# Designing an antibody Fv against ribosomal protein uS10

The target is small ribosomal subunit protein uS10 from Rickettsia typhi.

Target sequence: MKNKIKIRLKSFDHRSLDQATKEIVSAVKRTFATINGPIPLPRKIERFTVNRSPHVHKKSREQFEIRKHKRLLVIDDPNPAVVDALSKVDLAAGVDVVIELENGE

Starting design, numbered sequentially along each chain: VH: QVQLQESGPGLVKPSETLSLTCTVSGFELPEINIHWVRQAPGKGLEWLGVILSPNMRLYNTPFTSRLTISVDTSKNQFSLKLSSVTAADTAVYYCARREDEGSFHWGQGTLVTVSS VL: EIVLTQSPDFQSVTPKEKVTITCRASQSYGNRLHWYQQKPDQSPKLLIKHASKLASGIPSRFSGSGSGTDFTLTINSLEAEDAATYYCQQDLLPLQTFGQGTKLEIK

Modelled complex:
Amino acid sequence: MKNKIKIRLKSFDHRSLDQATKEIVSAVKRTFATINGPIPLPRKIERFTVNRSPHVHKKSREQFEIRKHKRLLVIDDPNPAVVDALSKVDLAAGVDVVIELENGE
Amino acid sequence: QVQLQESGPGLVKPSETLSLTCTVSGFELPEINIHWVRQAPGKGLEWLGVILSPNMRLYNTPFTSRLTISVDTSKNQFSLKLSSVTAADTAVYYCARREDEGSFHWGQGTLVTVSS
Amino acid sequence: EIVLTQSPDFQSVTPKEKVTITCRASQSYGNRLHWYQQKPDQSPKLLIKHASKLASGIPSRFSGSGSGTDFTLTINSLEAEDAATYYCQQDLLPLQTFGQGTKLEIK
């Protein structure tokens, strides 16, 4: 089995995430590696409950949400030039990218 | 001439987070390619991961869930955090810059012992 | 995944003798294979880059050869200061892989 590279992108701004995804796909395509995706992943929603009064009323409870958008790209059988190309991509602030190696099983 | 200096706490308790800093000189800010490697006492070299840019990092598979590598470009400082440590994480930790030909220029290393 | 296997794991050697250390890769990734020397309580020191190119400041008694999957580090006339552990490194972009090490001791 050949090795795979998984590229996980996260951002609170879906437009920045989509732009970053496009730039990464373009960079990898220049290396002639096979790329699959982008695969949208379920968003992560974090919720916070705050009790605003010691005398609890139904209206005094508030819940806040933070939404994190995710994308997954998979590169099959990467060549050495793929990581070099990725290192040269300039990404917007607020986009986080983690690259994982997966054994080719 | 690139110089790298690791620093860290020396001793970390089990289940806590190990935090290390690598300060780099002789290296221009936009050129990031800092690797982390560790060596348990009497053992070989184990590659942990690399930061390729402020937004992009790659971790060796066994460490994906516990490892965070980051950079503060204003200070030219690179950081490693390893969560939920055990005695197996006792090692000398090195930062290294990958040269264009692929060889490493190593820091001096810093010993971290995980003990109660 | 690529595994680097060094041979021997340990060798006790006499000064002035020729020493040969091998590094075998489970797959060929070209000649991005480097050799390091590590003495106790020190960081690794680059000896050979790209399988055969001597690094700056390294004595000419050290040499490297090989390509593909089979690589060799040679010390042509061992000196007492050469007692150390030796590692090969393969640069796999993005992964870095090291051999398990070869320890040389003076008899």

All structures and binding outcomes here are computed predictions, not measurements.

## Heavy Leu58Trp and light Arg32Met

Problem: Suppose heavy Leu58Trp and light Arg32Met are present. Does the antibody become a poorer binder?

Solution: Yes, a far poorer one is predicted. Heavy Leu58, in CDR-H2, rests against target Ile99 and Leu101, while light Arg32, in CDR-L1, meets target Pro80. The mutant has no reliable binding pose. Tryptophan may be too bulky here, but the pair does not tell us which substitution is responsible.

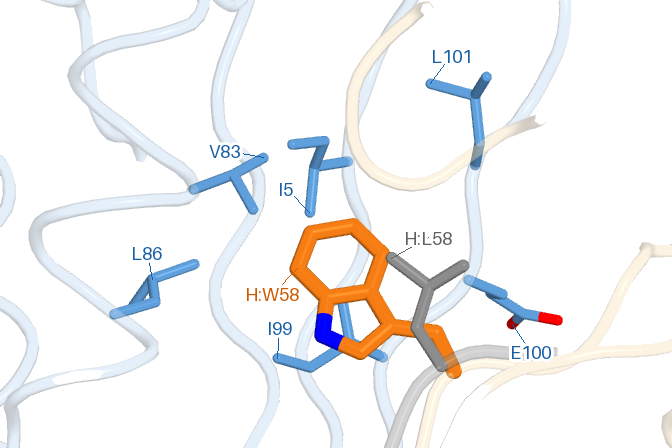
Heavy Leu58Trp is shown with the old side chain gray, the new one orange, and target residues, including Ile99 and Leu101, blue. Throughout, dashed lines are the polar contacts of just the one model drawn; some don't hold up in repeat predictions, and the text doesn't count them.

## Heavy Met56Ile and Arg57Glu

Problem: Should we prioritize heavy Met56Ile with Arg57Glu when choosing which binders to make?

Solution: No, predicted binding falls sharply. In CDR-H2, heavy Met56 contacts target Leu86, Val97 and Ile99. Heavy Arg57 forms a salt bridge with target Asp96 and backbone hydrogen bonds with target Val97 and Ile99. The mutant cannot be placed with confidence. Glutamate would plausibly repel the aspartate, although its effect is not isolated.

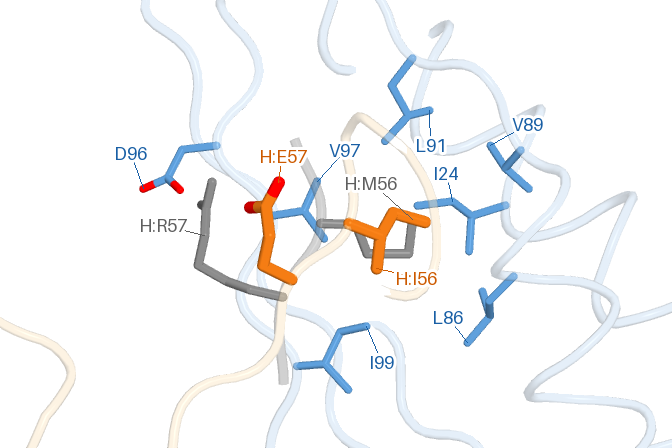
Heavy Met56Ile and Arg57Glu appear with target Leu86, Asp96, Val97 and Ile99.

## Heavy Met56Tyr

Problem: Does the heavy Met56Tyr mutant gain or lose affinity compared with the working design, still our starting sequence?

Solution: It loses a great deal of predicted affinity. Methionine lies among hydrophobic target Leu86, Val97 and Ile99, whereas tyrosine yields no dependable complex. A broad, rigid ring probably cannot fit the same space.

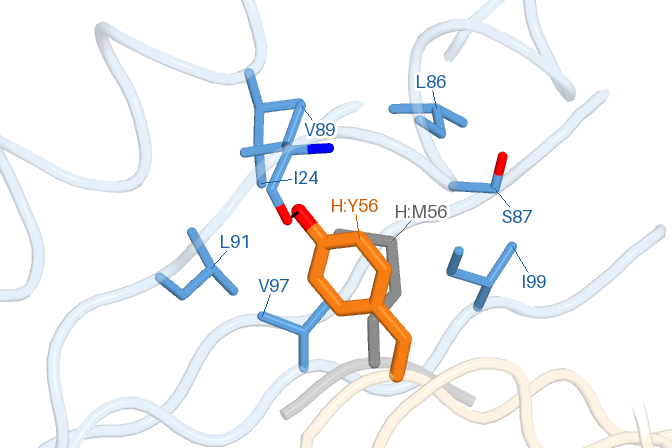
Heavy Met56Tyr appears with target Leu86, Leu91, Val97 and Ile99.

## Heavy Leu58Met

Problem: Might the heavy Leu58Met mutant be expected to bind more poorly?

Solution: No, it is expected to bind better, and it becomes the working design. Methionine keeps leucine's contacts with target Ile99 and Leu101, while heavy Thr61, in the framework, loses its hydrogen bond to the backbone of target Leu101. These contacts do not explain the gain. Perhaps a flexible, unbranched side chain settles more comfortably against the target strand.

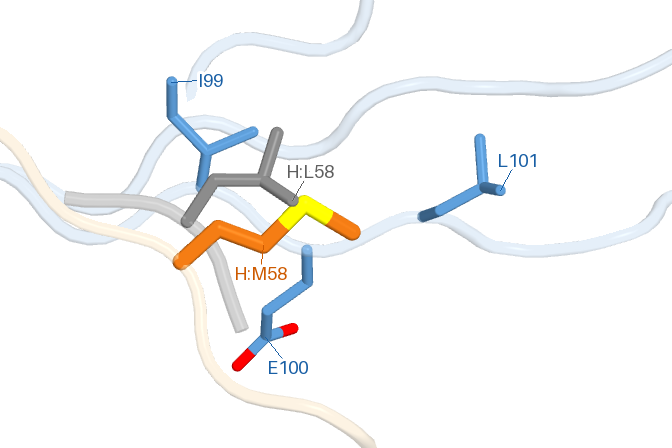
Heavy Leu58Met appears with target Ile99, Glu100 and Leu101.

## Heavy Asn55Glu and light Arg32Leu

Problem: Suppose we introduce heavy Asn55Glu and light Arg32Leu. Is the result a poorer binder?

Solution: Yes, a much poorer one, according to the prediction. Heavy Asn55, in CDR-H2, touches target Leu91 and hydrogen-bonds to the backbone of target Ala92, Val95 and Val97. Light Arg32 now only grazes target Pro80. No trustworthy pose emerges for the mutant. Glutamate's charged side chain cannot donate hydrogen bonds as an amide does, which may matter, though the light substitution could contribute.

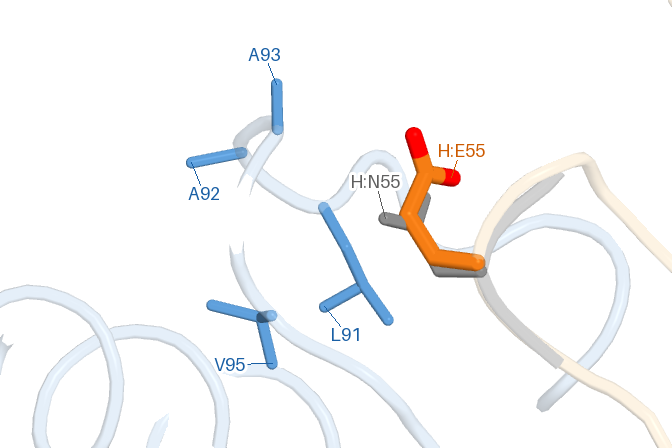
Heavy Asn55Glu appears with target Leu91, Ala92, Ala93 and Val95.

## Heavy Asn55Leu and Arg57Ile

Problem: Does heavy Asn55Leu with Arg57Ile deserve priority?

Solution: No, computed binding drops steeply, and the mutant's placement is uncertain. Heavy Asn55 offers an amide to the target loop at Ala92 and Val95, and heavy Arg57 offers a positive charge to target Asp96. Hydrocarbon side chains supply neither, so either loss could account for the decline.

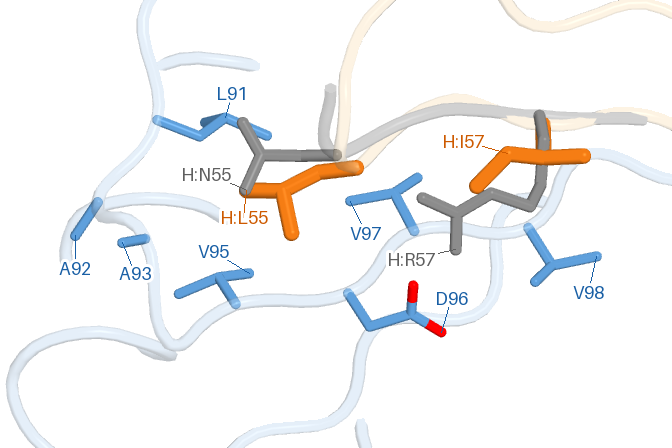
The heavy Asn55Leu and Arg57Ile mutant is laid onto the earlier design's pose, with target Ala92, Val95 and Asp96.

## Heavy Met56Phe

Problem: Can you explain whether heavy Met56Phe gains or loses affinity?

Solution: It is predicted to lose heavily. Methionine's fit against target Leu86, Val97 and Ile99 gives way to an unresolved pose. Phenylalanine lacks tyrosine's hydroxyl yet also fares badly, suggesting that the ring itself is the difficulty.

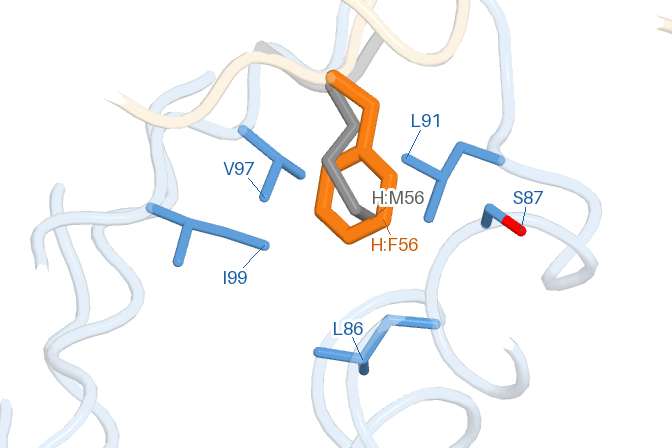
Heavy Met56Phe appears with target Leu86, Leu91, Val97 and Ile99.

## Heavy Asn55Gln and Met56Ile

Problem: Might we expect poorer binding from heavy Asn55Gln with Met56Ile?

Solution: No, modelled binding improves, and both substitutions join the working design. Heavy Gln55 keeps the backbone pairing with target Val97 and the contact with Leu91. It now hydrogen-bonds to the target backbone at Leu91 instead of Ala92 and Val95, and leans against Val95. Heavy Ile56 trades target Leu86 for Leu91 while retaining Val97 and Ile99.

A longer amide beside a compact hydrophobic residue may suit this loop, but neither earns the credit alone. Isoleucine's presence here also casts suspicion on heavy Arg57Glu in the earlier pair, although the neighbouring residues differ.

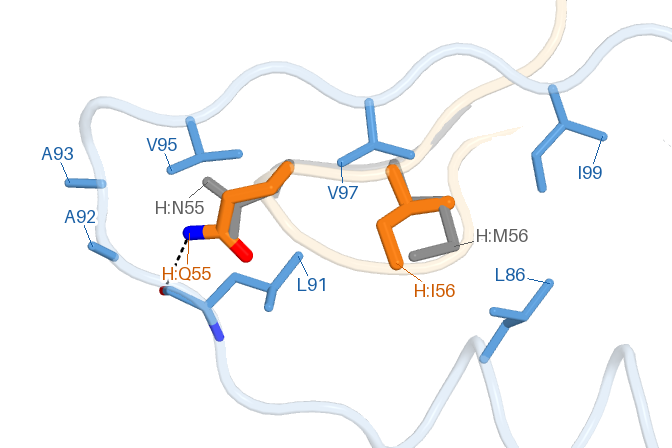
Heavy Asn55Gln and Met56Ile appear with target Leu86, Leu91, Val95, Val97 and Ile99.

## Heavy Arg57Pro

Problem: Suppose heavy Arg57Pro is present. Does binding suffer?

Solution: Yes, predicted binding is far weaker, with no convincing pose. Arginine pairs its charge with target Asp96 and its backbone with target Val97 and Ile99. Proline has neither a charge nor a backbone NH, so it probably disrupts the strand pairing as well as removing the salt bridge.

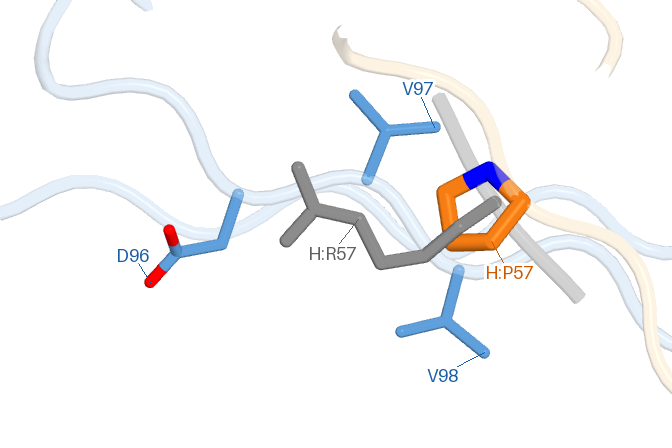
Heavy Arg57Pro appears with target Asp96, Val97 and Val98.

## Heavy Met58Trp

Problem: Should heavy Met58Trp be among the first mutants we make?

Solution: No, expected binding falls a long way. In the working design, methionine lies along target Ile99, Glu100 and Leu101. Tryptophan keeps target Ile99 and reaches Ile5, but leaves Glu100 and Leu101. The large ring seems unable to occupy methionine's place, which agrees with the earlier pair containing heavy Leu58Trp.

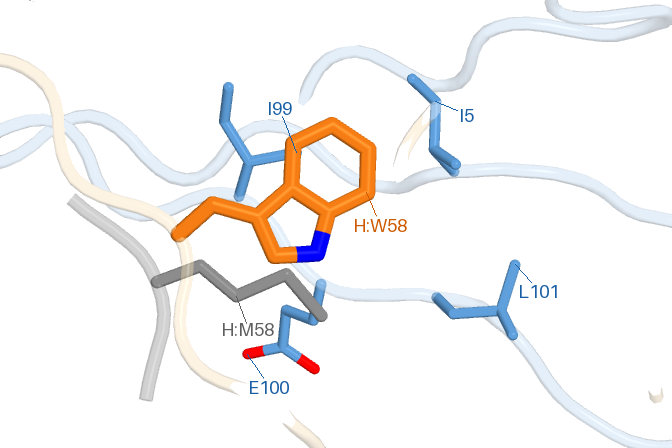
Heavy Met58Trp appears with target Ile5, Ile99, Glu100 and Leu101.

## Heavy Arg57Asn

Problem: Does heavy Arg57Asn gain or lose affinity relative to the working design?

Solution: It loses predicted affinity. Asparagine preserves the backbone hydrogen bonds to target Val97 and Ile99, but the salt bridge to Asp96 disappears. The decline is milder than with proline, suggesting that charge and backbone pairing each contribute.

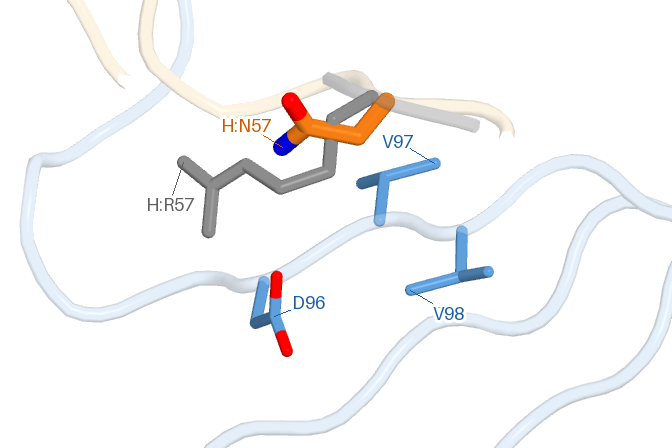
Heavy Arg57Asn appears with target Asp96, Val97 and Val98.

## Heavy Gln55Ile and light Gln27Asn

Problem: Might the mutant with heavy Gln55Ile and light Gln27Asn bind more poorly?

Solution: Yes, far poorer binding is expected. Heavy Ile55 contacts target Leu91, Val95 and Val97 and keeps the backbone pairing, but lacks glutamine's hydrogen bond to Leu91. Heavy Ile56 also loses touch with that leucine. In CDR-L1, light position 27 exchanges a faint contact with target Asn3 for packing against Met1. The missing amide at heavy 55 is a plausible cause, though it is not tested alone.

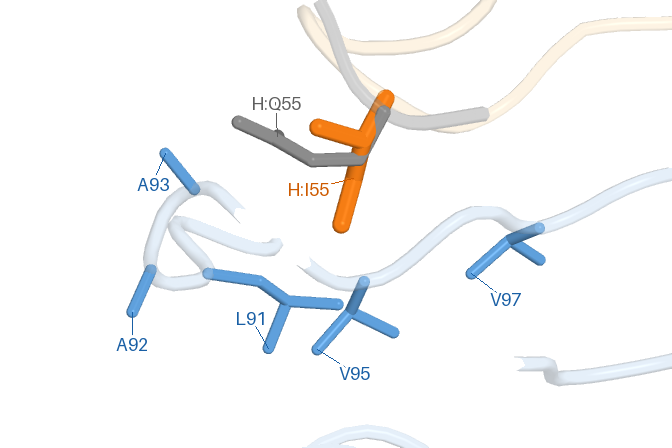
Heavy Gln55Ile appears with target Leu91, Val95 and Val97.

## Heavy Ile56Pro and light Leu93Tyr

Problem: Suppose the antibody carries heavy Ile56Pro and light Leu93Tyr. Is it a poorer binder?

Solution: Yes, by a wide predicted margin. Heavy Ile56 nestles among target Leu91, Val97 and Ile99, while light Leu93, in CDR-L3, meets the target helix at Pro80 and Val83. The mutant's pose is too uncertain to read. Proline may distort CDR-H2, tyrosine may crowd the helix, or both.

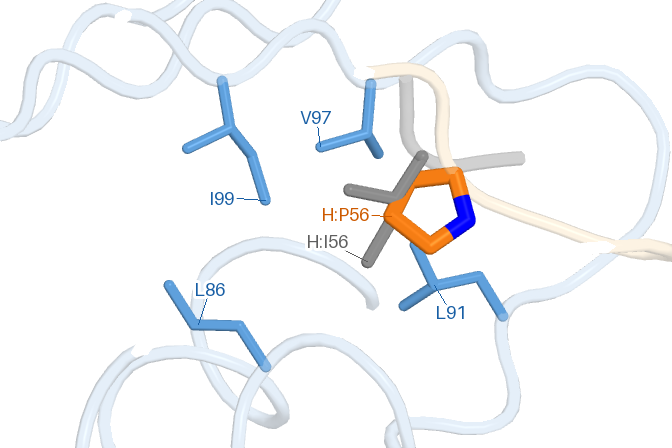
Heavy Ile56Pro appears with target Leu86, Leu91, Val97 and Ile99.

## Heavy Leu52Tyr

Problem: Should we give priority to heavy Leu52Tyr?

Solution: No, computed binding falls. This CDR-H2 leucine sits against Val83 and Ser87 on the target helix. Tyrosine retains both and adds target Ile99, so the contacts alone do not explain the loss. Touching more of a target need not mean fitting it better.

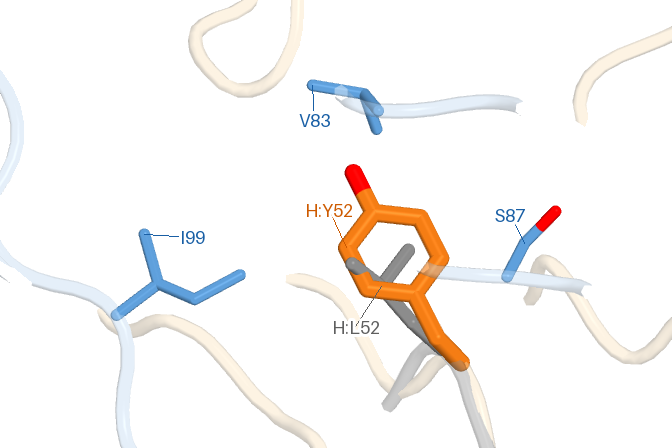
Heavy Leu52Tyr appears with target Val83, Ser87 and Ile99.

## Light Leu95Pro

Problem: Can you explain whether light Leu95Pro gains or loses affinity?

Solution: It gains predicted affinity and enters the working design. Proline, like leucine, contacts target Leu101. Nearby in CDR-L3, light Leu92 picks up target Pro80, while light Leu93 releases target Val83. Because proline restricts the backbone, it may, beside light Pro94, hold the loop in a favorable shape.

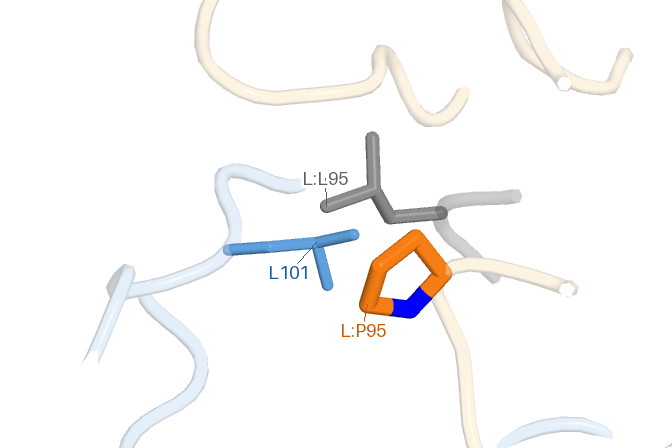
Light Leu95Pro appears with target Leu101.

## Light Leu92Glu

Problem: Would you expect light Leu92Glu to weaken binding?

Solution: No, predicted binding is similar, and the working design keeps leucine. Either side chain rests against target Pro80. Glutamate's methylene groups may be enough for this contact, which appears to demand little of the residue making it.

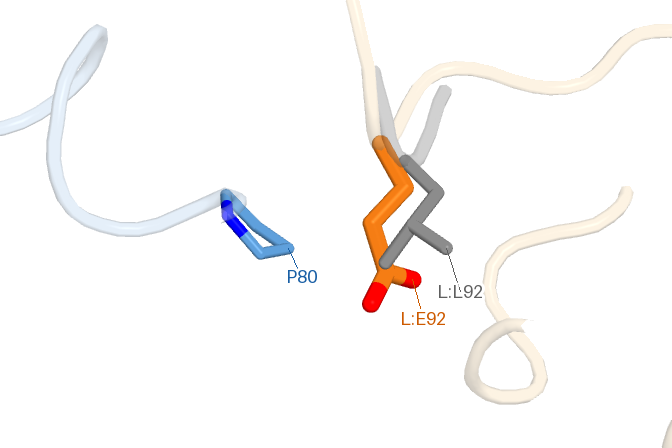
Light Leu92Glu appears with target Pro80.

## Heavy Asp100Lys

Problem: Suppose we make heavy Asp100Lys. Does the antibody become a poorer binder?

Solution: No, it is modelled as about as good as before, and aspartate stays. Neither residue at this CDR-H3 position touches the target consistently, which probably explains why reversing the charge matters little. Light Glu1 gains a backbone hydrogen bond to target Asn103, without evident benefit.

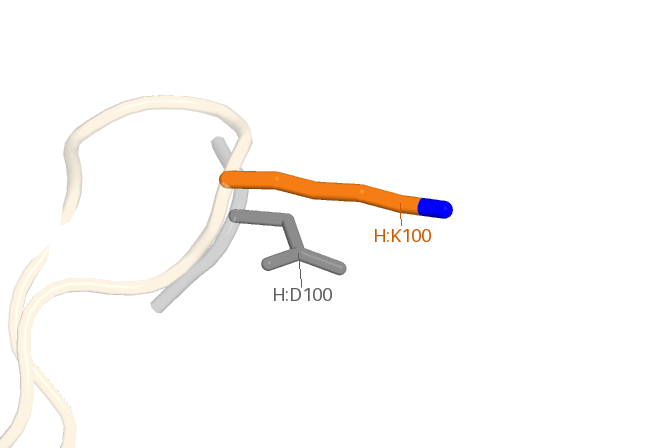
Heavy Asp100Lys appears with no target residue close enough to draw.

## Heavy Leu52Pro and light Leu92Ser

Problem: Should we prioritize heavy Leu52Pro with light Leu92Ser?

Solution: No, predicted binding declines, and neither is kept. Heavy Pro52 loses leucine's contact with target Val83 and only brushes Ser87, while light Ser92 scarcely reaches target Pro80. Both smaller residues cover less of the helix, a likely reason for the loss, though their shares cannot be separated.

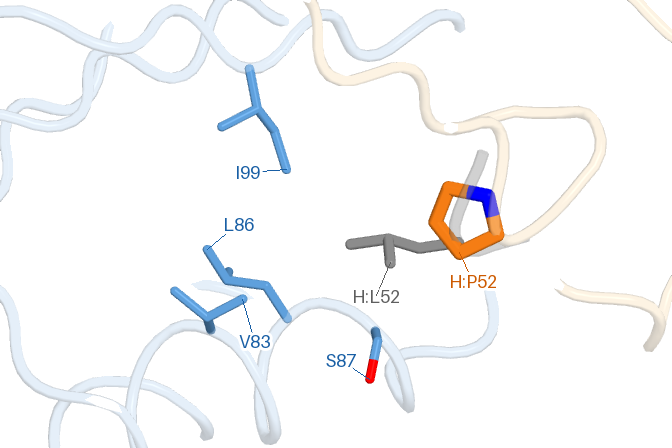
Heavy Leu52Pro appears with target Val83, Leu86, Ser87 and Ile99.

## What this target wants from a binder

The best design carries heavy Asn55Gln, Met56Ile and Leu58Met with light Leu95Pro. It is predicted to bind far better than the start, and its interface is modelled with confidence.

Final design: VH: QVQLQESGPGLVKPSETLSLTCTVSGFELPEINIHWVRQAPGKGLEWLGVILSPQIRMYNTPFTSRLTISVDTSKNQFSLKLSSVTAADTAVYYCARREDEGSFHWGQGTLVTVSS VL: EIVLTQSPDFQSVTPKEKVTITCRASQSYGNRLHWYQQKPDQSPKLLIKHASKLASGIPSRFSGSGSGTDFTLTINSLEAEDAATYYCQQDLLPPQTFGQGTKLEIK

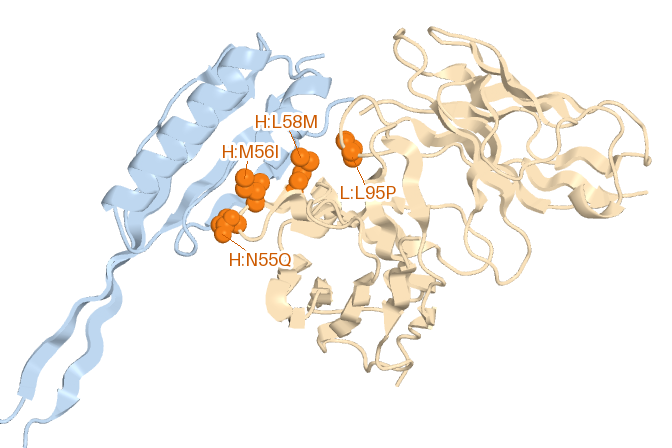
The whole final complex shows the target in pale blue, the binder in pale orange, and side chains that differ from the start as orange spheres.

The predictions favor a CDR-H2 that pairs with the target strand, using the backbones of heavy Gln55, Arg57 and Tyr59 to hydrogen-bond with target Val97 and Ile99. At heavy 55 they favor an amide beside the target's Leu91 loop, although this position changes only in paired substitutions and glutamine's hydrogen bond to Leu91 is absent from the final model. Heavy 56 suits a nonaromatic hydrophobic residue such as isoleucine, heavy 57 an arginine facing target Asp96, and heavy 58 a flexible methionine against target Val83, Ile99 and Leu101.

Along the target helix, the favored design keeps heavy Leu52 against Val83 and Ser87, and heavy Arg98 forms a salt bridge with target Asp84. Light positions 92 to 95 cover target Pro80, Val83 and Leu101, with proline preferred to leucine at light 95. Light 92 tolerates glutamate, and heavy 100 tolerates lysine.

The predictions argue against aromatic rings at heavy 52, 56 and 58, and against losing the charge or backbone NH at heavy 57. Proline depends on its setting: it helps at light 95, while every mutant placing it in CDR-H2 is predicted to bind worse.